User: How can an antibody grip a mostly helical patch where proline, alanine and phenylalanine lie among charged side chains? It must cover the nonpolar surface without burying a charge unpaired. The target is a DUF1330 domain-containing protein from Alphaproteobacteria.

Target: MAAYLIVQSTISDEAQNQKYRDAVVPLIARFGGKFIVRGAAVEALEGRHDGRRMVIFEFPSMDAIHAFWKSPEYVPVKKTREGAATLDVWAVAGVQ

Starting Fv: VH: QVQLVQSGAEVKKPGSSVKVSCKASGYTFNKHAMHWVRQAPGQGLEWMGIINAGIGETYYNQRFKGRVTITADESTSTAYMELSSLRSEDTAVYYCARENVLRLTFEYWGQGTLVTVSS VL: DIVMTQTPLSLSVTPGQPASISCRSSQSLDVGDDYTFLHWYLQKPGQSPQLLIYKVSNRASGVPDRFSGSGSGTDFTLKISRVEAEDVGVYYCMQILGFTGTFGQGTKLEIK

Predicted starting complex, target first:
């Protein structure tokens, strides 16, 4: 069943963060992930939101998200965002 | 200098199996995936499968359903492809190719190994 | 599986003339945010394949600028503005999304 990797970030170094995106997106695609929300602004209809843009990737399963996250290839990719961005990253199972 | 050097040509009978090796040098073997691709005489390229050498996970083209096994020996920096229950249609040149994960491309290829299946 | 269909399957071209090769995928190769992982390989006679164009339009190192790629979604094109003798070989489009690799059938380029 589909699963979702949800990301919100605060970016302090745009150029370095672009290097991270250029490296992580192909890795996500190798694990079967694809964008379904591409850094869209969040419209708060009720409650509070902190104004950060939202990225959502759809993966074929929670197992695929976990395999991506724990992959040896992600270790050096994750390092490229140190000092450039602070991320909140969530994994959520979709409905059947 | 990344190099992929494959084992030599083989002649096999139908029903037997073949194991082709691909020795890698010039990079950290377990940090990159290795793919196998074959090419029958006069035909196009056919992707066979992948091994993620760092964790040993494999994924195969469904067309080979249980006949292909891809392995790796980290201590010798060598990947292997074994194809069982050989048929004449398996006569082909077999290539190993190292993935560039940043582009999802094959930038380095072995020289190819001819496997001939004949009675 | 993503099926990759190339047209034409062969070309015979007079030196100095342009060539164009089409590749169509059965599913979109766009993974979003302008990331499209469609690649072109050239296999010269007697050689292993070599990367020519990656991510639709980026030339690999050492590839002359007479080679260009374009397209999006499911439809892609490789163009050679002026064919030279060393361009002979078989051209393949290719993708490896979701741990599934597929090549087009190949387009054989020959000199007239």
């Amino acid at each position: 069943m589909a699963a979702y990797l949800i990301v919100q970030s605060t970016i302090s170094d745009e150029a370095q963060n672009q290097k991270y995106r250029d490296a992580v997106v192909p890795l996500i695609a190798r694990f079967g992930g694809k964008f379904i929300v591409r850094g869209a602004a969040v419209e708060a209809l009720e409650g509070r939101h902190d104004g950060r843009r939202m990225v959502i990737f759809e993966f074929p399963s929670m197992d695929a998200i976990h395999a991506f996250w724990k992959s040896p290839e992600y270790v050096p990719v994750k390092k490229t965002r140190e000092g450039a961005a602070t991320l909140d990253v969530w994994a959520v199972a979709g409905v059947q | 200098q990344v190099q992929l050097v494959q084992s030599g040509a083989e002649v096999k009978k139908p029903g037997s199996s073949v194991k082709v090796s691909c020795k890698a040098s010039g990079y950290t073997f377990n940090k990159h995936a290795m793919h196998w691709v074959r090419q029958a005489p006069g035909q196009g390229l056919e992707w066979m499968g992948i091994i993620n050498a760092g964790i040993g996970e494999t994924y195969y083209n469904q067309r080979f359903k249980g006949r292909v096994t891809i392995t790796a020996d980290e201590s010798t920096s060598t990947a292997y492809m074994e194809l069982s229950s050989l048929r004449s249609e398996d006569t082909a040149v077999y290539y190993c190719a190292r993935e560039n994960v940043l582009r999802l491309t094959f930038e380095y290829w072995g020289q190819g190994t001819l496997v001939t299946v004949s009675s | 599986d993503i099926v990759m269909t190339q047209t034409p399957l062969s070309l015979s071209v007079t030196p100095g003339q342009p060539a164009s090769i089409s590749c169509r995928s059965s599913q979109s190769l766009d993974v979003g945010d302008d990331y499209t992982f469609l690649h072109w390989y050239l296999q010269k006679p007697g050689q292993s394949p070599q990367l020519l164009i990656y991510k639709v339009s980026n030339r690999a190192s050492g590839v002359p600028d007479r080679f260009s790629g374009s397209g999006s979604g499911t439809d892609f094109t490789l163009k050679i503005s002026r064919v030279e003798a060393e361009d002979v070989g078989v051209y393949y489009c290719m993708q490896i999304l979701g741990f599934t690799g597929t090549f087009g059938q190949g387009t054989k380029l020959e000199i007239k």

Advisor: The structures and binding outcomes here are all computed, not measured. HC and LC mark the antibody's heavy and light chains, each numbered sequentially, and residues without a prefix belong to the target. Each mutant is built on and compared with the reference, the best design so far.

User: How does HC R103M + LC F99D rate for binding?

Advisor: HC R103 in CDR-H3 grazes P26. LC F99 in CDR-L3 lies against R30 and F31, with a backbone hydrogen bond to R30. The pair is predicted to be harmful. No reliable pose emerges, but aspartate is plausibly a poor substitute for a ring covering F31.

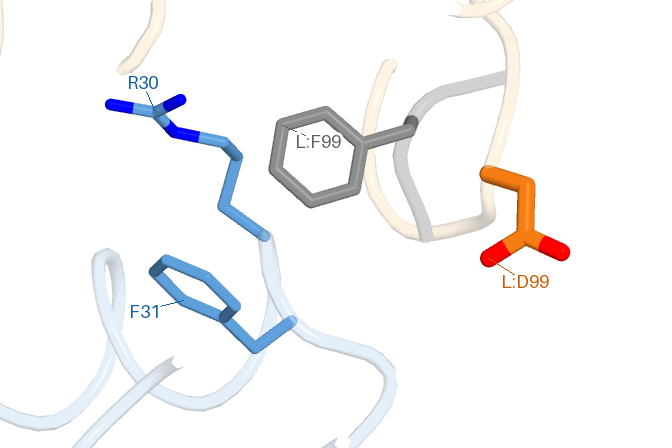
LC F99D near R30 and F31, overlaid on the earlier pose, with the old side chain gray, the new orange and the target blue. Each close-up shows one of several predicted models, with close polar atoms joined by dashes; some don't hold up in repeat predictions, and the text doesn't count them.

User: Characterise the effect of HC I55K + LC Y35W.

Advisor: HC I55 in CDR-H2 rests on P72, while LC Y35 in CDR-L1 touches V25 and hydrogen-bonds to D22. The prediction is favourable, and this becomes the reference. Tryptophan gives up that bond but spans D22, V25 and P26, so broader coverage may help. The lysine only skims P72, and HC N52 switches its hydrogen bond from E73 to R30.

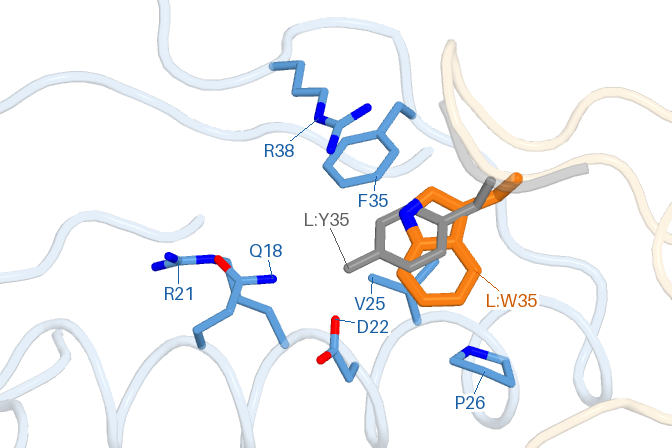
LC Y35W beside D22, V25 and P26.

User: Should HC G54Y + HC L102H keep, gain or lose binding?

Advisor: HC G54 in CDR-H2 hardly reaches P72, and HC L102 in CDR-H3 sits against A23. A large loss is expected. The pose is uncertain; tyrosine may crowd its loop, or polar histidine may suit the alanine poorly.

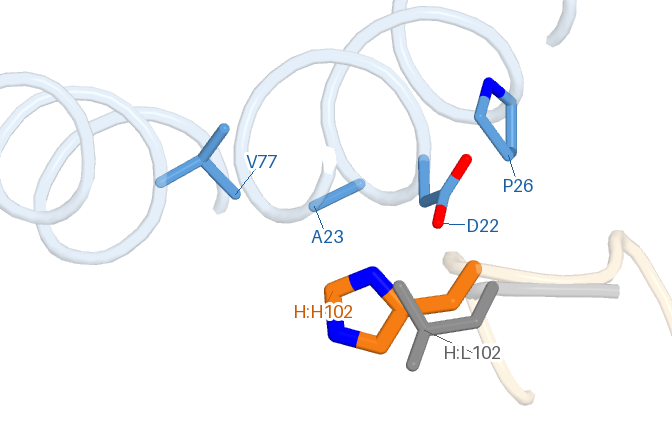
HC L102H with D22, A23 and P26.

User: Is HC E99W + LC G98E a gain or a loss?

Advisor: HC E99 in CDR-H3 forms a salt bridge with R30, and LC G98 in CDR-L3 bonds backbone to backbone with A29 and R30. The prediction is a heavy loss, with no dependable pose. Tryptophan cannot balance the arginine's charge, and the new glutamate may sit badly near backbone carbonyls.

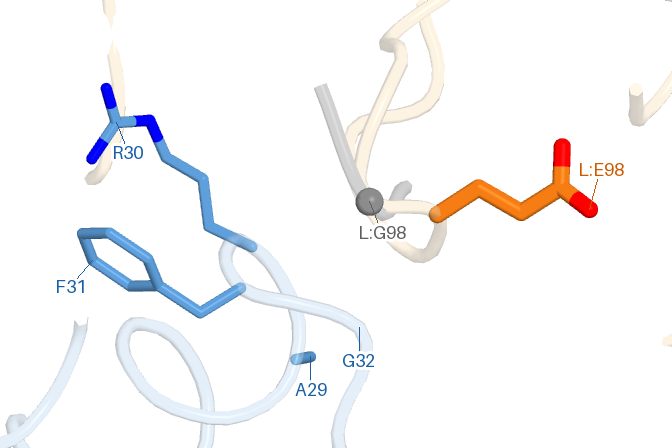
LC G98E beside A29, R30, F31 and G32.

User: Does LC W35Y + LC G98R give better affinity than the reference?

Advisor: LC W35 covers D22, V25 and P26, and LC G98 makes those two backbone bonds. Predicted affinity is poorer. Arginine keeps both bonds and reaches G32 and P60, while tyrosine regains the D22 bond but leaves P26. The smaller ring is the likelier cost.

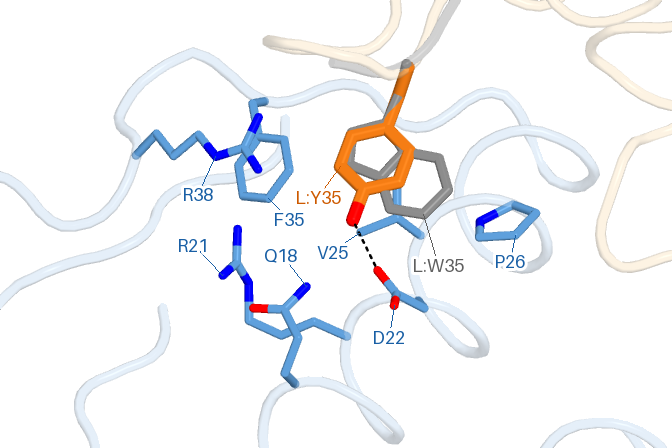
LC W35Y facing D22, V25 and P26.

User: Rate HC N52R as a single replacement.

Advisor: HC N52 in CDR-H2 hydrogen-bonds to R30. The change is predicted to be highly beneficial and joins the reference. Arginine forms a salt bridge with E73, apparently having the reach and charge that asparagine lacks. The gain comes despite two lost backbone bonds, LC G98 to A29 and LC F99 to R30.

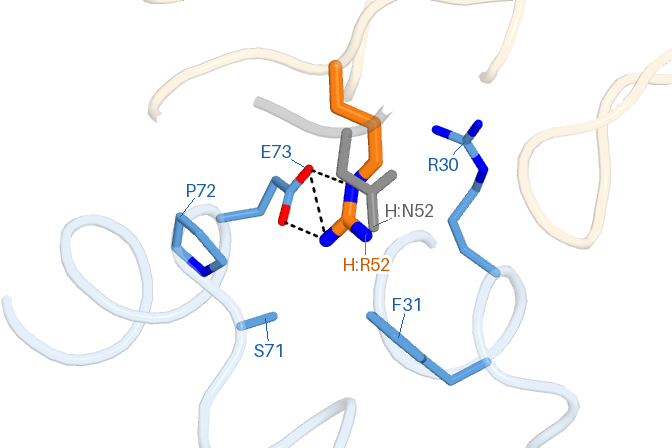
HC N52R with R30, P72 and E73.

User: What is the effect of HC I50K + LC F99Q?

Advisor: HC I50 in CDR-H2 brushes R30, and LC F99 now nestles against R30, F31 and E73. Modelled binding suffers badly. Glutamine keeps only faint contact with R30 and F31, and lysine remains at the edge of R30. Lost aromatic packing and repulsion between like charges could both contribute.

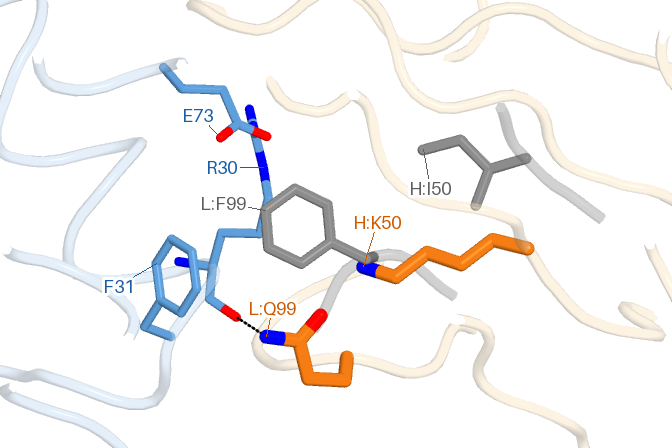
HC I50K + LC F99Q around R30, F31 and E73.

User: Is HC E99D + HC L104Y expected to keep, gain or lose binding?

Advisor: HC E99 pairs with R30, and HC L104, also in CDR-H3, lies across P26 and R30. Expect a steep loss. Without a trustworthy pose I can only infer that aspartate falls short of R30 or that tyrosine is too bulky.

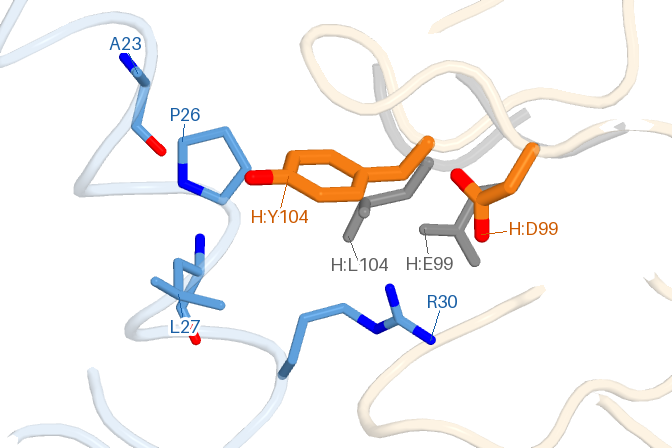
HC E99D + HC L104Y near P26 and R30, overlaid on the earlier pose.

User: Gain or loss for HC R52D + LC W35L?

Advisor: HC R52 bridges to E73, and LC W35 covers D22, V25, P26 and now F35. A major loss is predicted, with the pose unresolved. Aspartate would probably repel E73, and leucine offers less surface than tryptophan.

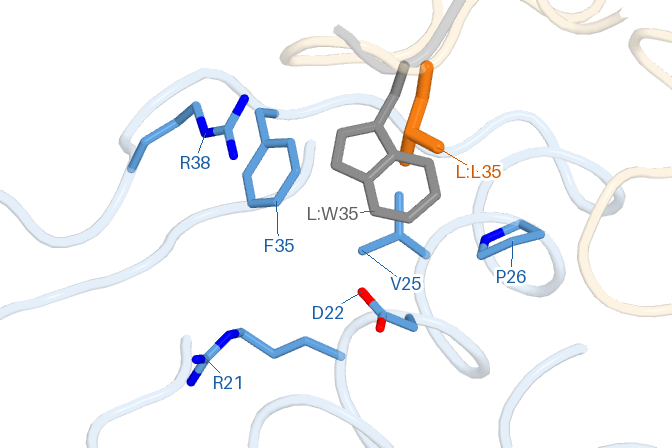
LC W35L near D22, V25 and P26, overlaid on the earlier pose.

User: Does HC G54I + LC G98R beat the reference on affinity?

Advisor: HC G54 has no steady contact at this point, and LC G98 only grazes R30. Predicted affinity is better, so both replacements carry forward. Isoleucine settles on P72, and arginine lies along R30 and G32. Each seems to add packing where glycine offers little, though their shares cannot be separated.

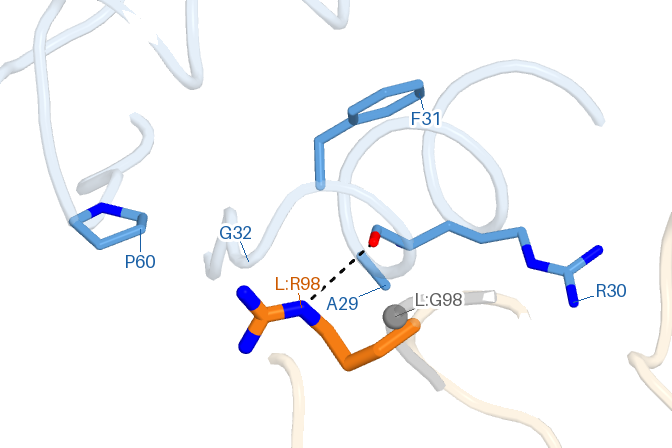
LC G98R alongside R30, G32 and P60.

User: How would you rate HC V101Y + LC D33Q?

Advisor: HC V101 in CDR-H3 skims P26, and LC D33 in CDR-L1 forms a salt bridge with R38. The pair is predicted to be beneficial and becomes the reference. Yet tyrosine also only skims P26, and glutamine trades the bridge for a glancing touch. These contacts do not explain the gain.

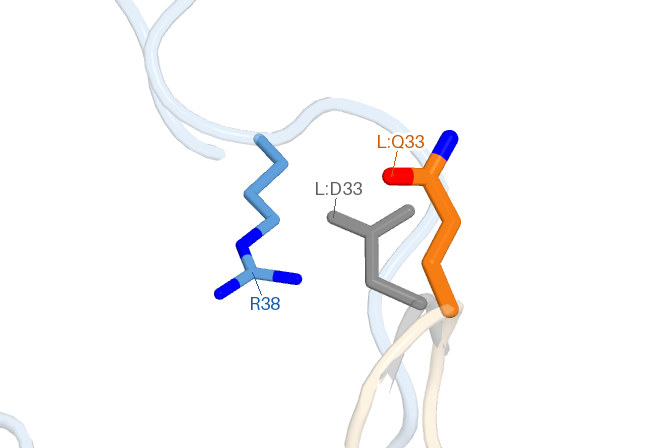
LC D33Q next to R38.

User: Characterise binding with LC F37L + LC F99L.

Advisor: LC F37 in CDR-L1 rests on P26, and LC F99 on R30, F31 and E73. The computed effect is strongly unfavourable, and no convincing pose appears. Leucine keeps both positions hydrophobic, so ring size or shape probably matters at one or both.

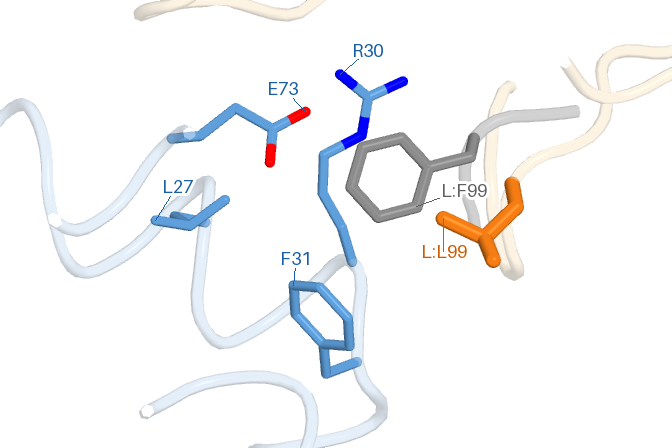
LC F99L near R30, F31 and E73, overlaid on the earlier pose.

User: Would LC F37V + LC F99W keep, gain or lose binding?

Advisor: These replace the same rings, one on P26 and the other on R30, F31 and E73. A large loss is expected. Tryptophan retains all three partners, but valine hardly reaches P26. LC I96 and LC L97 in CDR-L3 lose their backbone hydrogen bonds to R30, and LC L97 leaves A29. Either replacement could be shifting that loop.

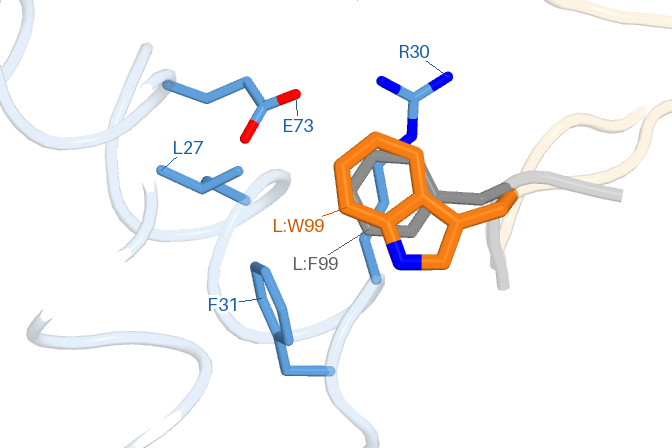
LC F99W among L27, R30, F31 and E73.

User: Do you see LC R98I + LC F99W as a gain or a loss?

Advisor: LC R98 touches R30 and G32, next to LC F99 on R30, F31 and E73. The prediction is a wash, so the reference stays. Isoleucine holds only R30, while tryptophan adds L27 and a hydrogen bond to the R30 backbone. The larger ring seems tolerable, which casts suspicion on LC F37V in the previous mutant.

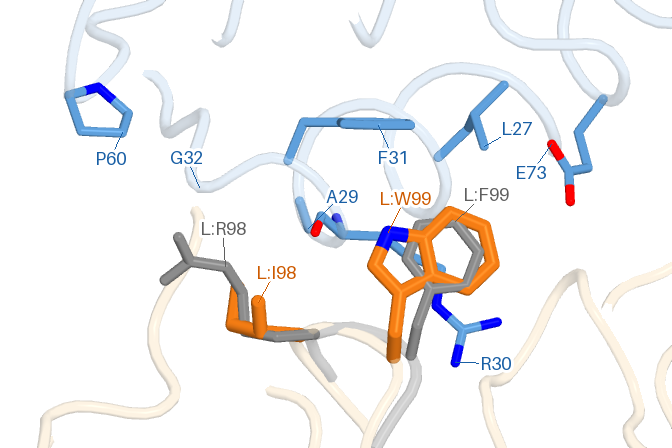
LC R98I + LC F99W with L27, R30, F31 and G32.

User: Is affinity better with HC L104Q + LC F37V than with the reference?

Advisor: HC L104 and LC F37 both press on P26, the leucine also on R30. Predicted affinity is far poorer. Glutamine keeps both partners and hydrogen-bonds to the P26 backbone, but valine again scarcely meets P26, and LC I96 and LC L97 again lose contacts. The repetition suggests that LC F37 both covers the proline and supports CDR-L3, though glutamine may share the blame.

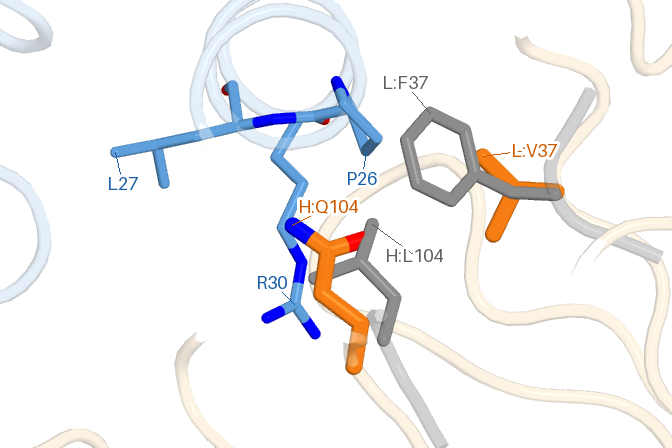
HC L104Q + LC F37V near P26 and R30, with the old binder overlaid on the new pose.

User: Rate HC E99D + LC V31L.

Advisor: HC E99 pairs with R30. LC V31 in CDR-L1 touches A29 and K34 and shares a backbone hydrogen bond with F35 on a target strand. The pair is predicted to be very harmful, leaving no clear pose. The shorter acid is again suspect, although leucine might also crowd the strand.

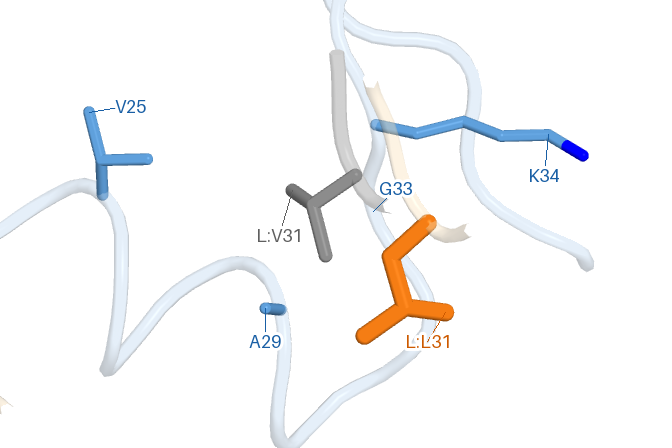
LC V31L near A29 and K34, overlaid on the earlier pose.

User: How does HC R52L + LC W35I affect binding?

Advisor: HC R52 pairs with E73, and LC W35 spans D22, V25, P26 and F35. Modelled binding suffers greatly. Leucine touches R30 and E73 without a salt bridge, isoleucine keeps only V25, and the bonds around R30 rearrange. Hydrophobic contact alone seems unable to replace charge pairing and a broad ring.

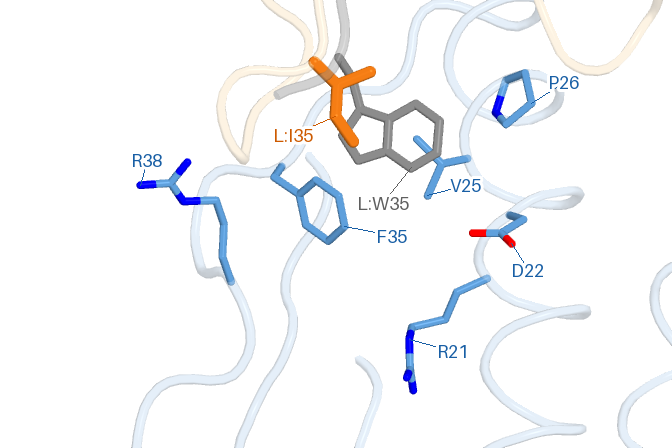
LC W35I with D22, V25, P26 and F35.

User: Is HC I54F + HC L104D likely to keep, gain or lose binding?

Advisor: HC I54 sits on P72, and HC L104 on P26 and R30. A severe loss is expected, and the pose is unreliable. Burying aspartate against proline is probably costly even with R30 nearby, and phenylalanine may fit poorly by P72.

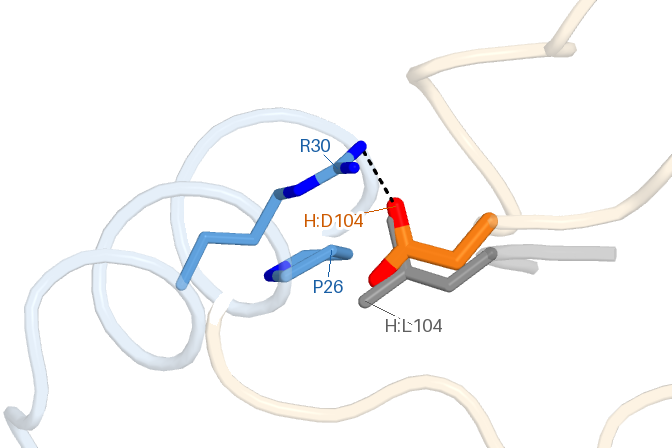
HC L104D beside P26 and R30.

User: Which design ranks highest overall?

Advisor: The current reference, with HC N52R + HC G54I + HC I55K + HC V101Y + LC D33Q + LC Y35W + LC G98R. Its interface is confidently modelled, and its predicted binding is far better than the starting design's.

Sequence: VH: QVQLVQSGAEVKKPGSSVKVSCKASGYTFNKHAMHWVRQAPGQGLEWMGIIRAIKGETYYNQRFKGRVTITADESTSTAYMELSSLRSEDTAVYYCARENYLRLTFEYWGQGTLVTVSS VL: DIVMTQTPLSLSVTPGQPASISCRSSQSLDVGQDWTFLHWYLQKPGQSPQLLIYKVSNRASGVPDRFSGSGSGTDFTLKISRVEAEDVGVYYCMQILRFTGTFGQGTKLEIK

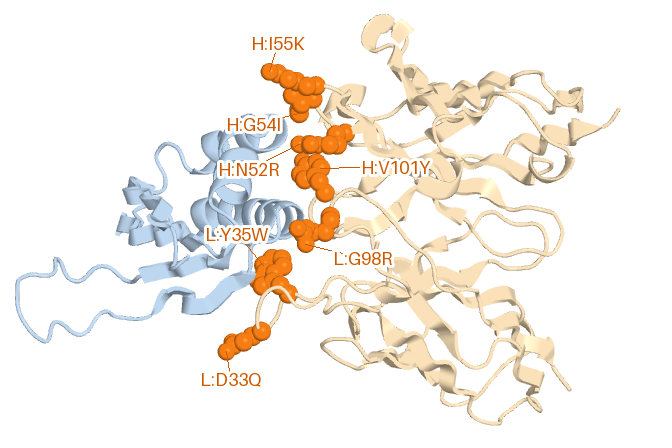
The whole final complex, with the target pale blue, the binder pale orange and side chains that differ from the start as orange spheres.

User: What does this target want from a binder?

Advisor: The predictions favour enclosing P26 and R30. A leucine at HC 104 spans both, phenylalanine at LC 37 and tryptophan at LC 35 cover the proline, and an aromatic ring at LC 99 meets R30 and F31. The backbones of LC I96 and LC L97 hydrogen-bond to R30, while that of LC V31 holds F35.

They also favour long, complementary charges: glutamate at HC 99 for R30, and arginine at HC 52 for E73, the only replacement assessed alone. Around the edge, HC I54 and HC K55 rest on P72, HC L102 meets A23, LC R98 reaches G32 and LC D34 pairs with R38.

The cautions all come from paired replacements, so individual blame is tentative. The predictions argue against shrinking the rings at LC 35, 37 and 99, shortening or removing the HC 99 acid, dropping the positive charge at HC 52, and placing polar side chains at HC 104 or aromatic ones at HC 54.